Designing a minibinder for a bacteriophage CI repressor domain protein

A lone phenylalanine supplies the only aromatic ring in this binding site, a largely helical surface where aliphatic side chains lie among polar and charged ones. The target is a bacteriophage CI repressor helix-turn-helix domain-containing protein, possibly just one domain of it.

Target sequence: MVDFIDDTYKRVAKIIEVNKLNIRSFEEKIDVSNNSIGTAIRRKASFKSNVLNKILHAFPEVDPTWLLTGRGTMSLERGIDGLVQEPSSSYEVSLLNTKIKENLLELLSKDEEIGKMLNIQIENFIKNKTS

Starting minibinder sequence: SPFEELLRELARRVRPASTEIEFALIILEILDAIQSVRRRIRRETDPRRRRRLMDLLEAFIYLLVVAMAKYIEAAERARNQ

Computed backbone of the complex, before any changes:
Amino acid sequence: MVDFIDDTYKRVAKIIEVNKLNIRSFEEKIDVSNNSIGTAIRRKASFKSNVLNKILHAFPEVDPTWLLTGRGTMSLERGIDGLVQEPSSSYEVSLLNTKIKENLLELLSKDEEIGKMLNIQIENFIKNKTS
Amino acid sequence: SPFEELLRELARRVRPASTEIEFALIILEILDAIQSVRRRIRRETDPRRRRRLMDLLEAFIYLLVVAMAKYIEAAERARNQ
């Protein structure tokens, strides 16, 4: 028994709405024939894979998993790290890591002596760890 | 000196720390301390005090290396869980 319902047409309609397009301009943008998308949405029809691929090609920010399944969010930019929404502690670590990199780069760019001292202390640390 | 006290305080915090967040916060404080010592060295004119500040700067940079190594180890532990 199949209890699957393909509601991808709803998410395609949402892509059109969010991008402030109409059906015709959307069809032109993804390079499909007139009325092909409009008819599919009105009839609640499924899409062939080549049409779905054309949509994703024209809107590369759209998450394919969301388009096909409804899971997650429409935009890959919200999941741009390629990792699903991770626990808040993982996100906090990522923010702190970015701040560390920025502060370190600023320090190193302003003073060549700091970089030399850092290299020396890295070598000292390595020697101490191997002894 | 206030920099010597800060160095000892930060070193004491590194030893019991175990999580990525703990090490990241300590590293940011060490980086702030390095900047503060560097700025003080630039305006210090007494050679003896300048030498002591340079020694402190070296010590803060070593603690930075230690804390960063522990940060990397903590990140590896978190990934393996």

All structures and outcomes here are computed, not measured. The 81-residue binder meets the target with its second and third helices. Below, residues numbered 89 and up belong to the target, and lower numbers belong to the binder. Each trial edits the incumbent, the best design so far.

Trial 1. Problem: Can the Y62H+V65M variant be expected to out-bind the incumbent? Solution: No, it is predicted to fall far short. On the binder's third helix, Tyr62 and Val65 both lie against the target's Gln121 and Phe125, and Tyr62 hydrogen-bonds to Asn128. The variant has no reliable bound structure. A smaller ring or a longer neighbor may spoil this fit, and the starting design stays.

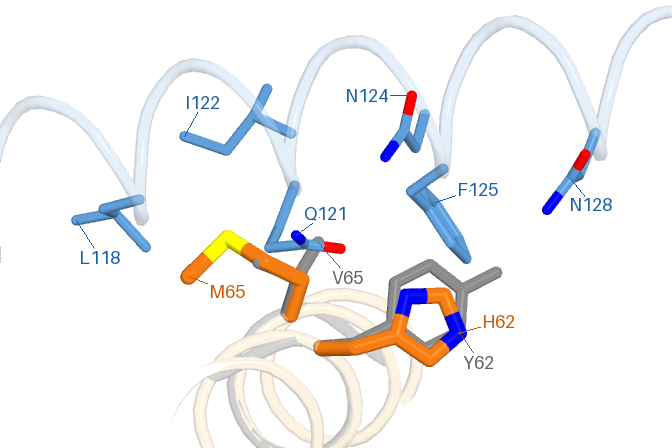
Y62H+V65M laid onto the incumbent's pose near target Gln121, Phe125 and Asn128, with old side chains gray, new ones orange and target residues blue. In every panel, a dashed line is a polar contact in that particular model; the discussion ignores those that don't recur across predictions.

Trial 2. Problem: What would you expect A24G+L31I+A69S to do to binding strength, if anything? Solution: Probably nothing, so the incumbent stays. On the second helix, Gly24 only grazes the target's Leu96, where alanine rests a methyl group. Position 31 trades Ile100 for Asn103 and Leu104, Leu28 picks up Leu96, and Ser69 keeps alanine's contact with Phe125. Small losses and gains may cancel.

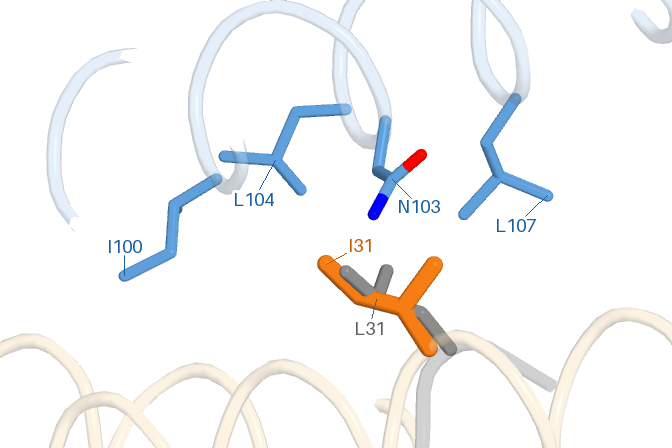
L31I beside target Ile100, Asn103, Leu104 and Leu107.

Trial 3. Problem: What is your verdict on L25I+L28I: a help, a hindrance, or neither? Solution: A large predicted hindrance. Position 25 loses its hold on the target's Leu96, although Ile28 reaches that residue while keeping Lys99 and Ile100, and Leu31 adds contacts. Isoleucine branches closer to the backbone than leucine and may fit this stretch poorly, but the contacts hardly explain so large a drop.

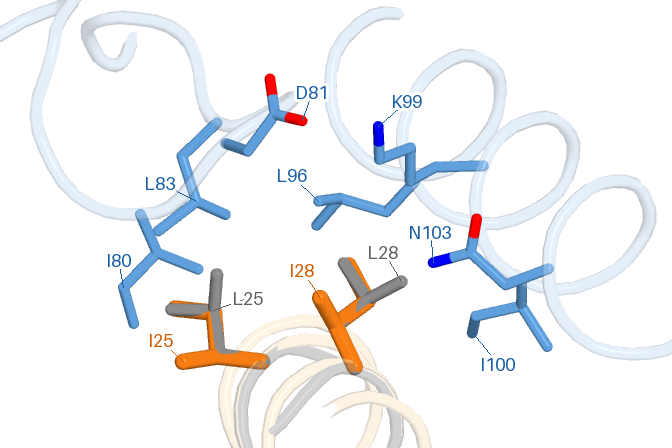
L25I+L28I near target Leu96, Lys99 and Ile100, with the old binder laid onto the new pose.

Trial 4. Problem: What consequence do you predict from E20W+L31I+A69W for target engagement? Solution: Probably weaker engagement. Trp20 keeps the target's Val93 and adds Leu96, Trp69 keeps Phe125 and adds Lys129, and Ile31 again meets Asn103 and Leu104. These wider contacts do not explain the loss. Since L31I also appears in the earlier tie, the bulky tryptophans are the likelier cause.

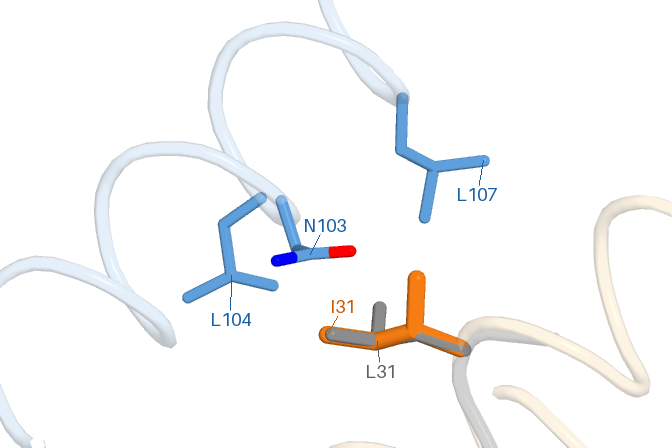
L31I near target Asn103, Leu104 and Leu107, with the old binder laid onto the new pose.

Trial 5. Problem: Relative to the incumbent, would L25D+L31V be expected to raise or lower binding? Solution: Lower it sharply, most likely. The incumbent's two leucines cover the target's Leu96 and Ile100, while the variant cannot be placed with confidence. Aspartate plausibly pays a price for bringing charge to a greasy surface, and valine has less reach than leucine.

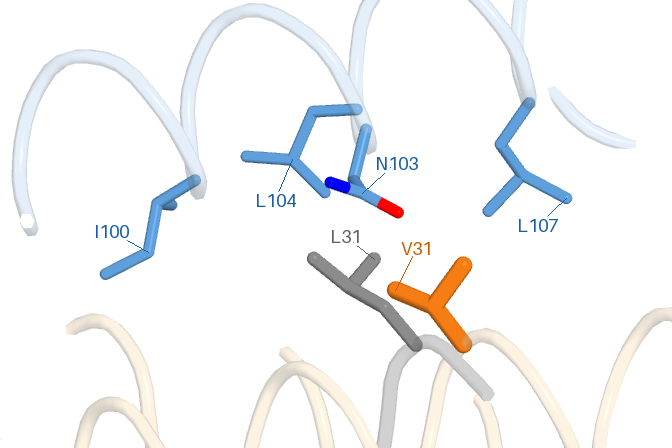
L31V beside target Ile100, Asn103, Leu104 and Leu107.

Trial 6. Problem: Does Q35F+A69G weaken or strengthen predicted binding? Solution: It is expected to weaken it greatly. Phe35 keeps glutamine's contact with the target's Leu107 and adds Asn103 and Glu106, while Gly69 lets go of Phe125. The ring may be a poor partner for those polar residues, and glycine may also loosen the third helix.

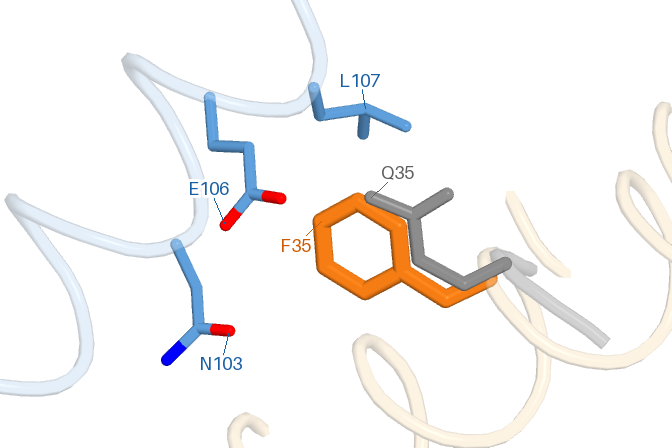
Q35F beside target Asn103, Glu106 and Leu107.

Trial 7. Problem: Can I27T+L31D+V65A be expected to bind more tightly than the incumbent? Solution: No, it is predicted to trail badly. The binder's Ile27 and Leu31 both touch the target's Ile100, and Val65 nestles against Gln121, Ile122 and Phe125. No dependable complex emerges after the edits, perhaps because they strip hydrophobic surface from both helices at once.

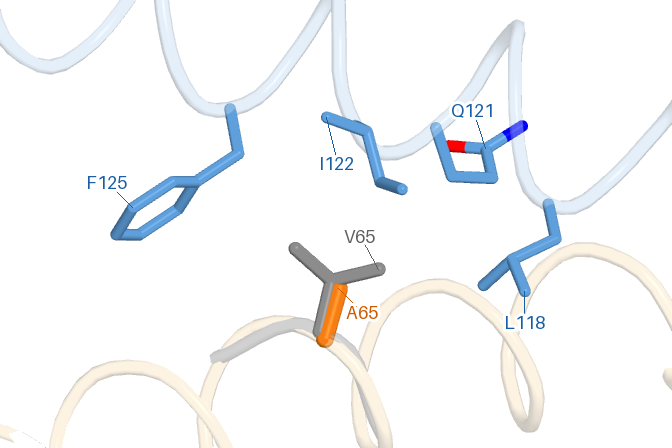
V65A laid onto the incumbent's pose near target Leu118, Gln121, Ile122 and Phe125.

Trial 8. Problem: How would you expect I21V+I34N+I61M to affect binding, if at all? Solution: Probably weaken it a great deal. The three isoleucines span the site: Ile21 at the target's Ser89, Val93 and Leu96, Ile34 at Leu107, and Ile61 at Ile114, Met117, Leu118 and Gln121. The variant's placement is uncertain. Polar asparagine facing Leu107 is one suspect, though no edit is isolated.

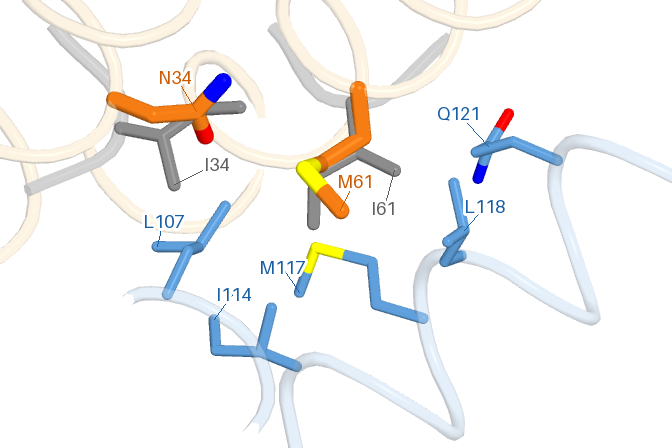
I34N+I61M near target Leu107, Ile114, Met117 and Leu118.

Trial 9. Problem: Is L28S+L31Y a help, a hindrance, or neither for modelled binding? Solution: A severe hindrance, by prediction. Leu28 lies along the target's Lys99 and Ile100, and Leu31 shares Ile100. The variant finds no convincing position. Serine may leave that patch uncovered, while tyrosine may crowd it one helical turn along.

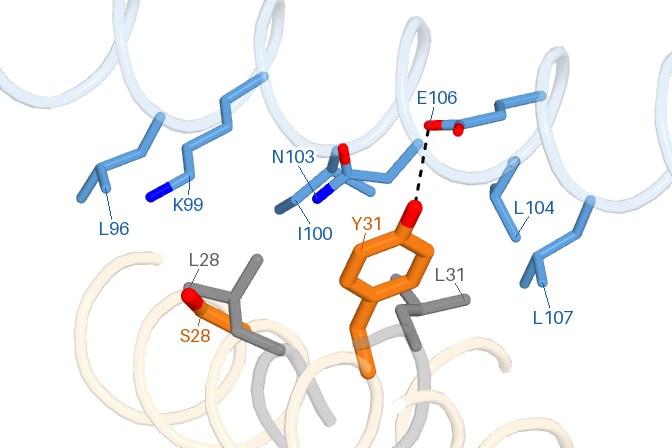
L28S+L31Y near target Lys99, Ile100, Asn103 and Leu104.

Trial 10. Problem: What do you predict follows from I21S+Y62V for target engagement? Solution: Probably much weaker engagement. The edits shrink side chains at opposite ends of the site, Ile21 by the target's Val93 and Leu96, and Tyr62 by Phe125. New contacts cannot be assigned reliably, but serine offers little hydrophobic surface and valine cannot reproduce tyrosine's hydrogen bond to Asn128.

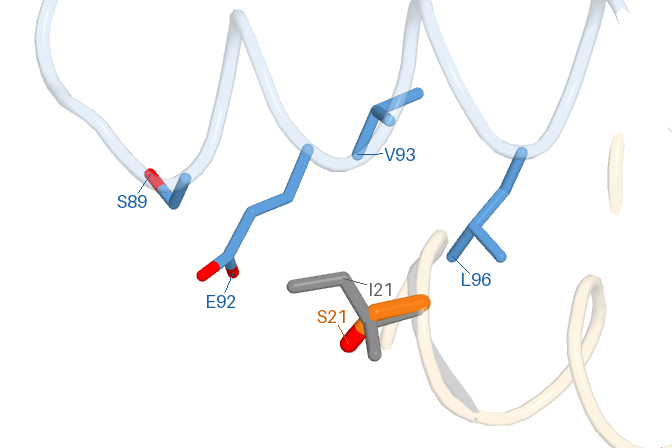
I21S laid onto the incumbent's pose near target Ser89, Glu92, Val93 and Leu96.

Trial 11. Problem: Would E20I+I21N+I61M be expected to raise or lower binding? Solution: Lower it steeply, most likely. Ile20 only brushes the target's Val93, which Glu20 leans on, and Asn21 retains just a faint contact with Leu96. Met61 keeps Ile114, Met117 and Leu118 but loses Gln121. The thinner packing around Val93 may outweigh contacts gained by Leu31 and Tyr71.

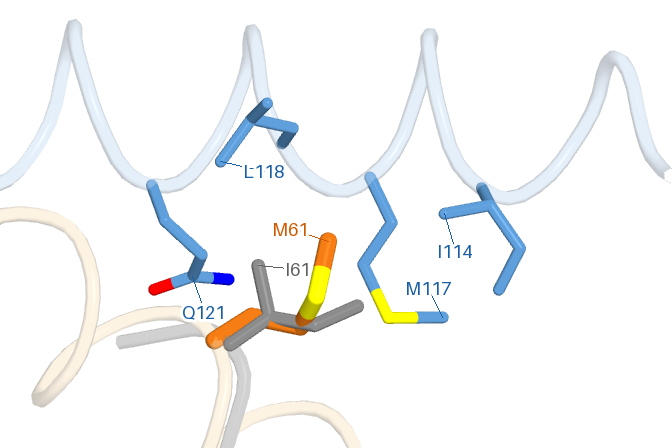
I61M beside target Ile114, Met117, Leu118 and Gln121.

Trial 12. Problem: Is I21E+L31K+Q35F predicted to weaken or strengthen binding? Solution: It weakens modelled binding drastically. Charges replace the hydrophobic side chains facing the target's Val93 and Ile100, and a ring replaces glutamine by Leu107. With no trustworthy complex to inspect, the cost of burying those charges is only a plausible explanation.

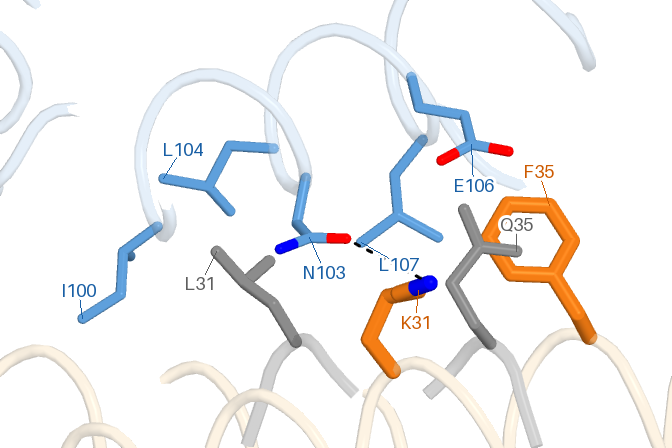
L31K+Q35F near target Ile100, Asn103, Glu106 and Leu107.

Trial 13. Problem: Is the L57W+Y62L+A69N variant expected to out-bind the incumbent? Solution: No, its predicted binding is far poorer. Along the third helix, Leu57 meets the target's Ile114 and Met117, while Tyr62 and Ala69 touch Phe125. How the variant would sit is unresolved. Tryptophan may be too bulky, and leucine gives up both the ring and the hydroxyl of Tyr62.

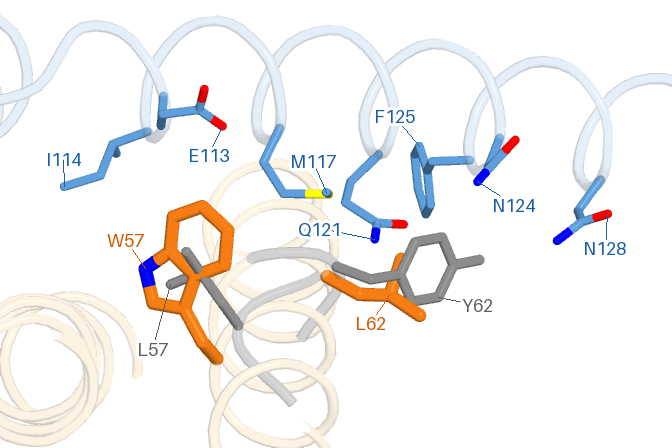
L57W+Y62L near target Ile114, Met117, Phe125 and Asn128.

Trial 14. Problem: What, if anything, would you expect E20Y+L31W+Q35I to do to binding strength? Solution: Probably weaken it severely. The original side chains rest on the target's Val93, Ile100 and Leu107 respectively, and the variant settles into no clear arrangement. All three replacements carry sizeable nonpolar surfaces, which suggests that greasiness alone cannot stand in for fit.

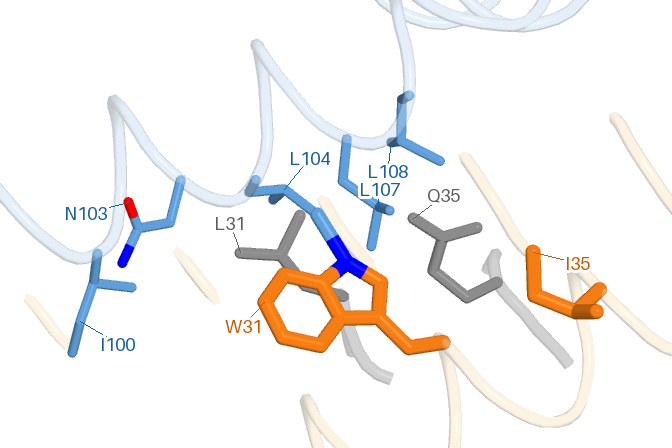
L31W+Q35I near target Ile100, Asn103, Leu104 and Leu107.

Trial 15. Problem: Would you call R38K+V65Y+Y71L a help, a hindrance, or neither? Solution: A major hindrance to computed binding. Arg38 lies against the target's Asp111 and Ile114, Val65 against Gln121, Ile122 and Phe125, and Tyr71 against Ile100. The variant's contacts are uncertain. Tyrosine may overfill the space that valine occupies, though the other edits could contribute.

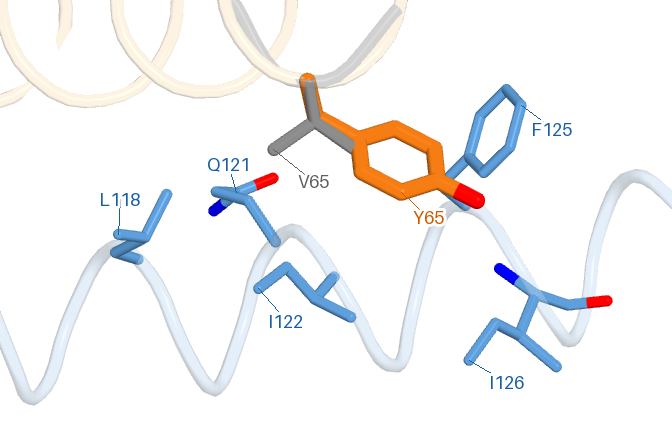
V65Y laid onto the incumbent's pose near target Leu118, Gln121, Ile122 and Phe125.

Trial 16. Problem: What do you predict Q35R+E58S does to target engagement? Solution: Probably stronger engagement. Arg35 exchanges glutamine's contact with the target's Leu107 for a hydrogen bond to Asn103. Ser58 only skims Met117, where glutamate packs, and Gln121. Tyr71 gains a hydrogen bond to Asn97, although some losing variants have that too. Arginine may suit the polar patch near Glu106, and removing a charge beside Met117 may help. Both edits enter the new incumbent.

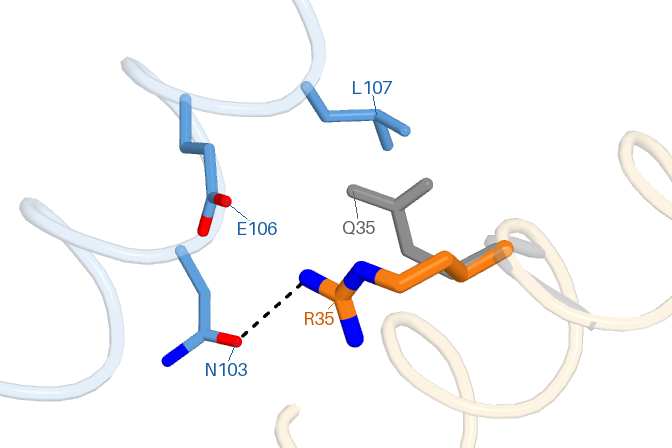
Q35R beside target Asn103, Glu106 and Leu107.

Trial 17. Problem: Relative to this incumbent, is L31I+R38K+I61L predicted to raise or lower binding? Solution: Raise it, most likely. Where Arg38 rests against the target's Asp111 and Ile114, Lys38 forms salt bridges with Asp111 and Glu113. Ile31 keeps Asn103 and swaps Ile100 for Leu104, while Leu61 retains Met117 and Leu118 but releases Gln121. Charge pairing is an appealing explanation, but the credit belongs to the set, and all three edits carry forward.

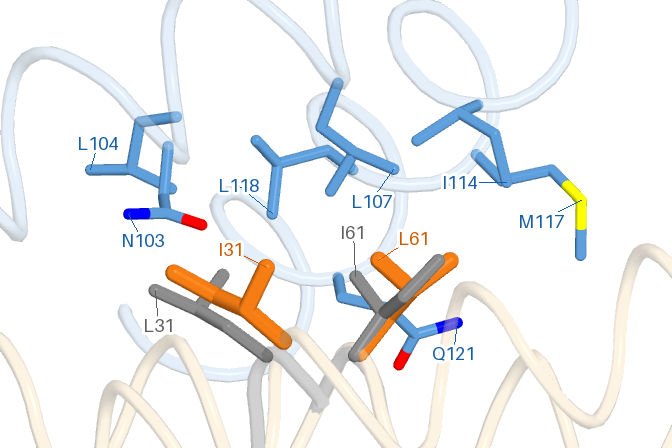
L31I+I61L near target Asn103, Leu104, Met117 and Leu118.

Trial 18. Problem: Does R35Y+Y71V weaken or strengthen computed binding? Solution: It is predicted to weaken it greatly. In the incumbent, Arg35 hydrogen-bonds to the target's Asn103 and now pairs with Glu106, while Tyr71 bonds to Asn97 and covers Ile100. The variant lacks a credible bound position, possibly because it surrenders both the charge at 35 and the long polar reach at 71.

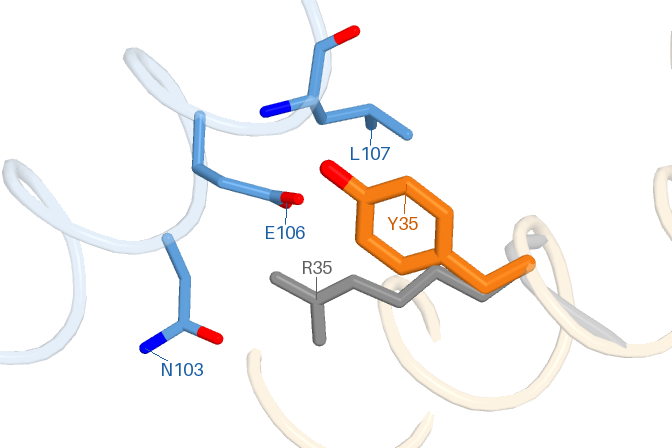
R35Y laid onto the incumbent's pose near target Asn103, Glu106 and Leu107.

Trial 19. Problem: Can L25Q+L61E beat the incumbent in predicted binding? Solution: No, it is expected to lose by a wide margin. Leu25 covers the target's Leu96, and Leu61 covers Met117 and Leu118. The variant yields no reliable complex. An amide and a carboxylate would presumably give up water at these oily patches and receive little in return.

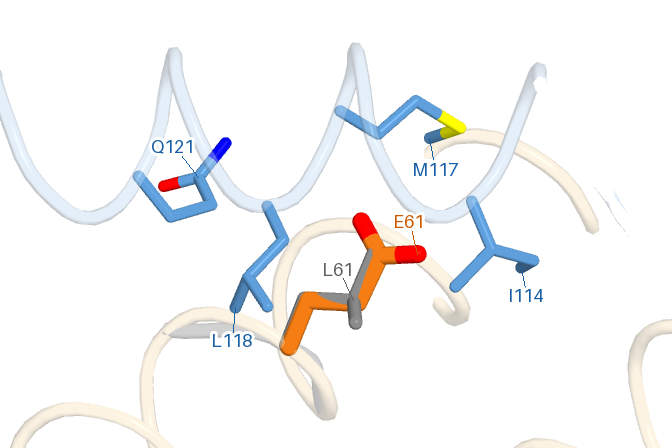
L61E laid onto the incumbent's pose near target Ile114, Met117, Leu118 and Gln121.

The best design overall comes from trial 17 and carries L31I+Q35R+R38K+E58S+I61L. It is predicted to bind better than the start, with a confidently modelled interface.

Final sequence: SPFEELLRELARRVRPASTEIEFALIILEIIDAIRSVKRRIRRETDPRRRRRLMDLLSAFLYLLVVAMAKYIEAAERARNQ

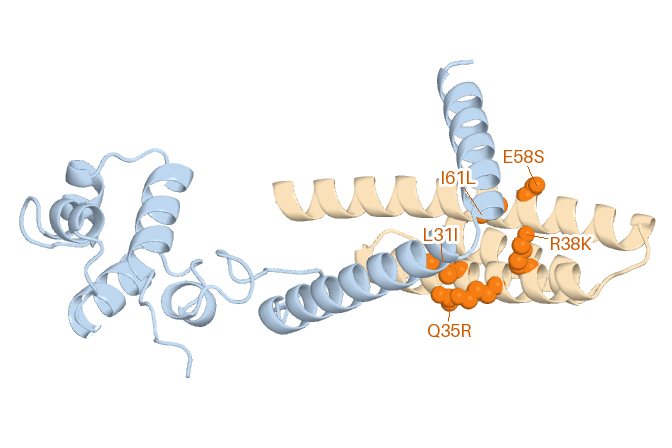
The whole final complex, with the target pale blue, the binder pale orange and side chains that differ from the start as orange spheres.

The predictions favor a binder with a long stripe of moderately sized hydrophobic side chains. On the second helix, Ile21, Leu25, Ile27, Leu28, Ile31 and Ile34 follow the target from Val93 to Leu107. On the third, Leu57 and Leu61 cover Ile114, Met117 and Leu118, while aromatic Tyr62, compact Val65 and Val66, and small Ala69 gather around Phe125.

At the margins they favor matched polar partners: positive side chains at 35 and 38 for the target's Glu106, Asp111 and Glu113, tyrosines at 62 and 71 for Asn128 and Asn97, and the retained Glu73 opposite Lys129. Serine is accommodated at 58.

They disfavor designs with polar or charged residues in place of the stripe's leucines and isoleucines, large rings at 31, 35 or 65, or replacements for either interface tyrosine. Even swapping Leu25 and Leu28 for isoleucine fares poorly. Because every trial combines edits, these preferences are firmer as a pattern than at any single position.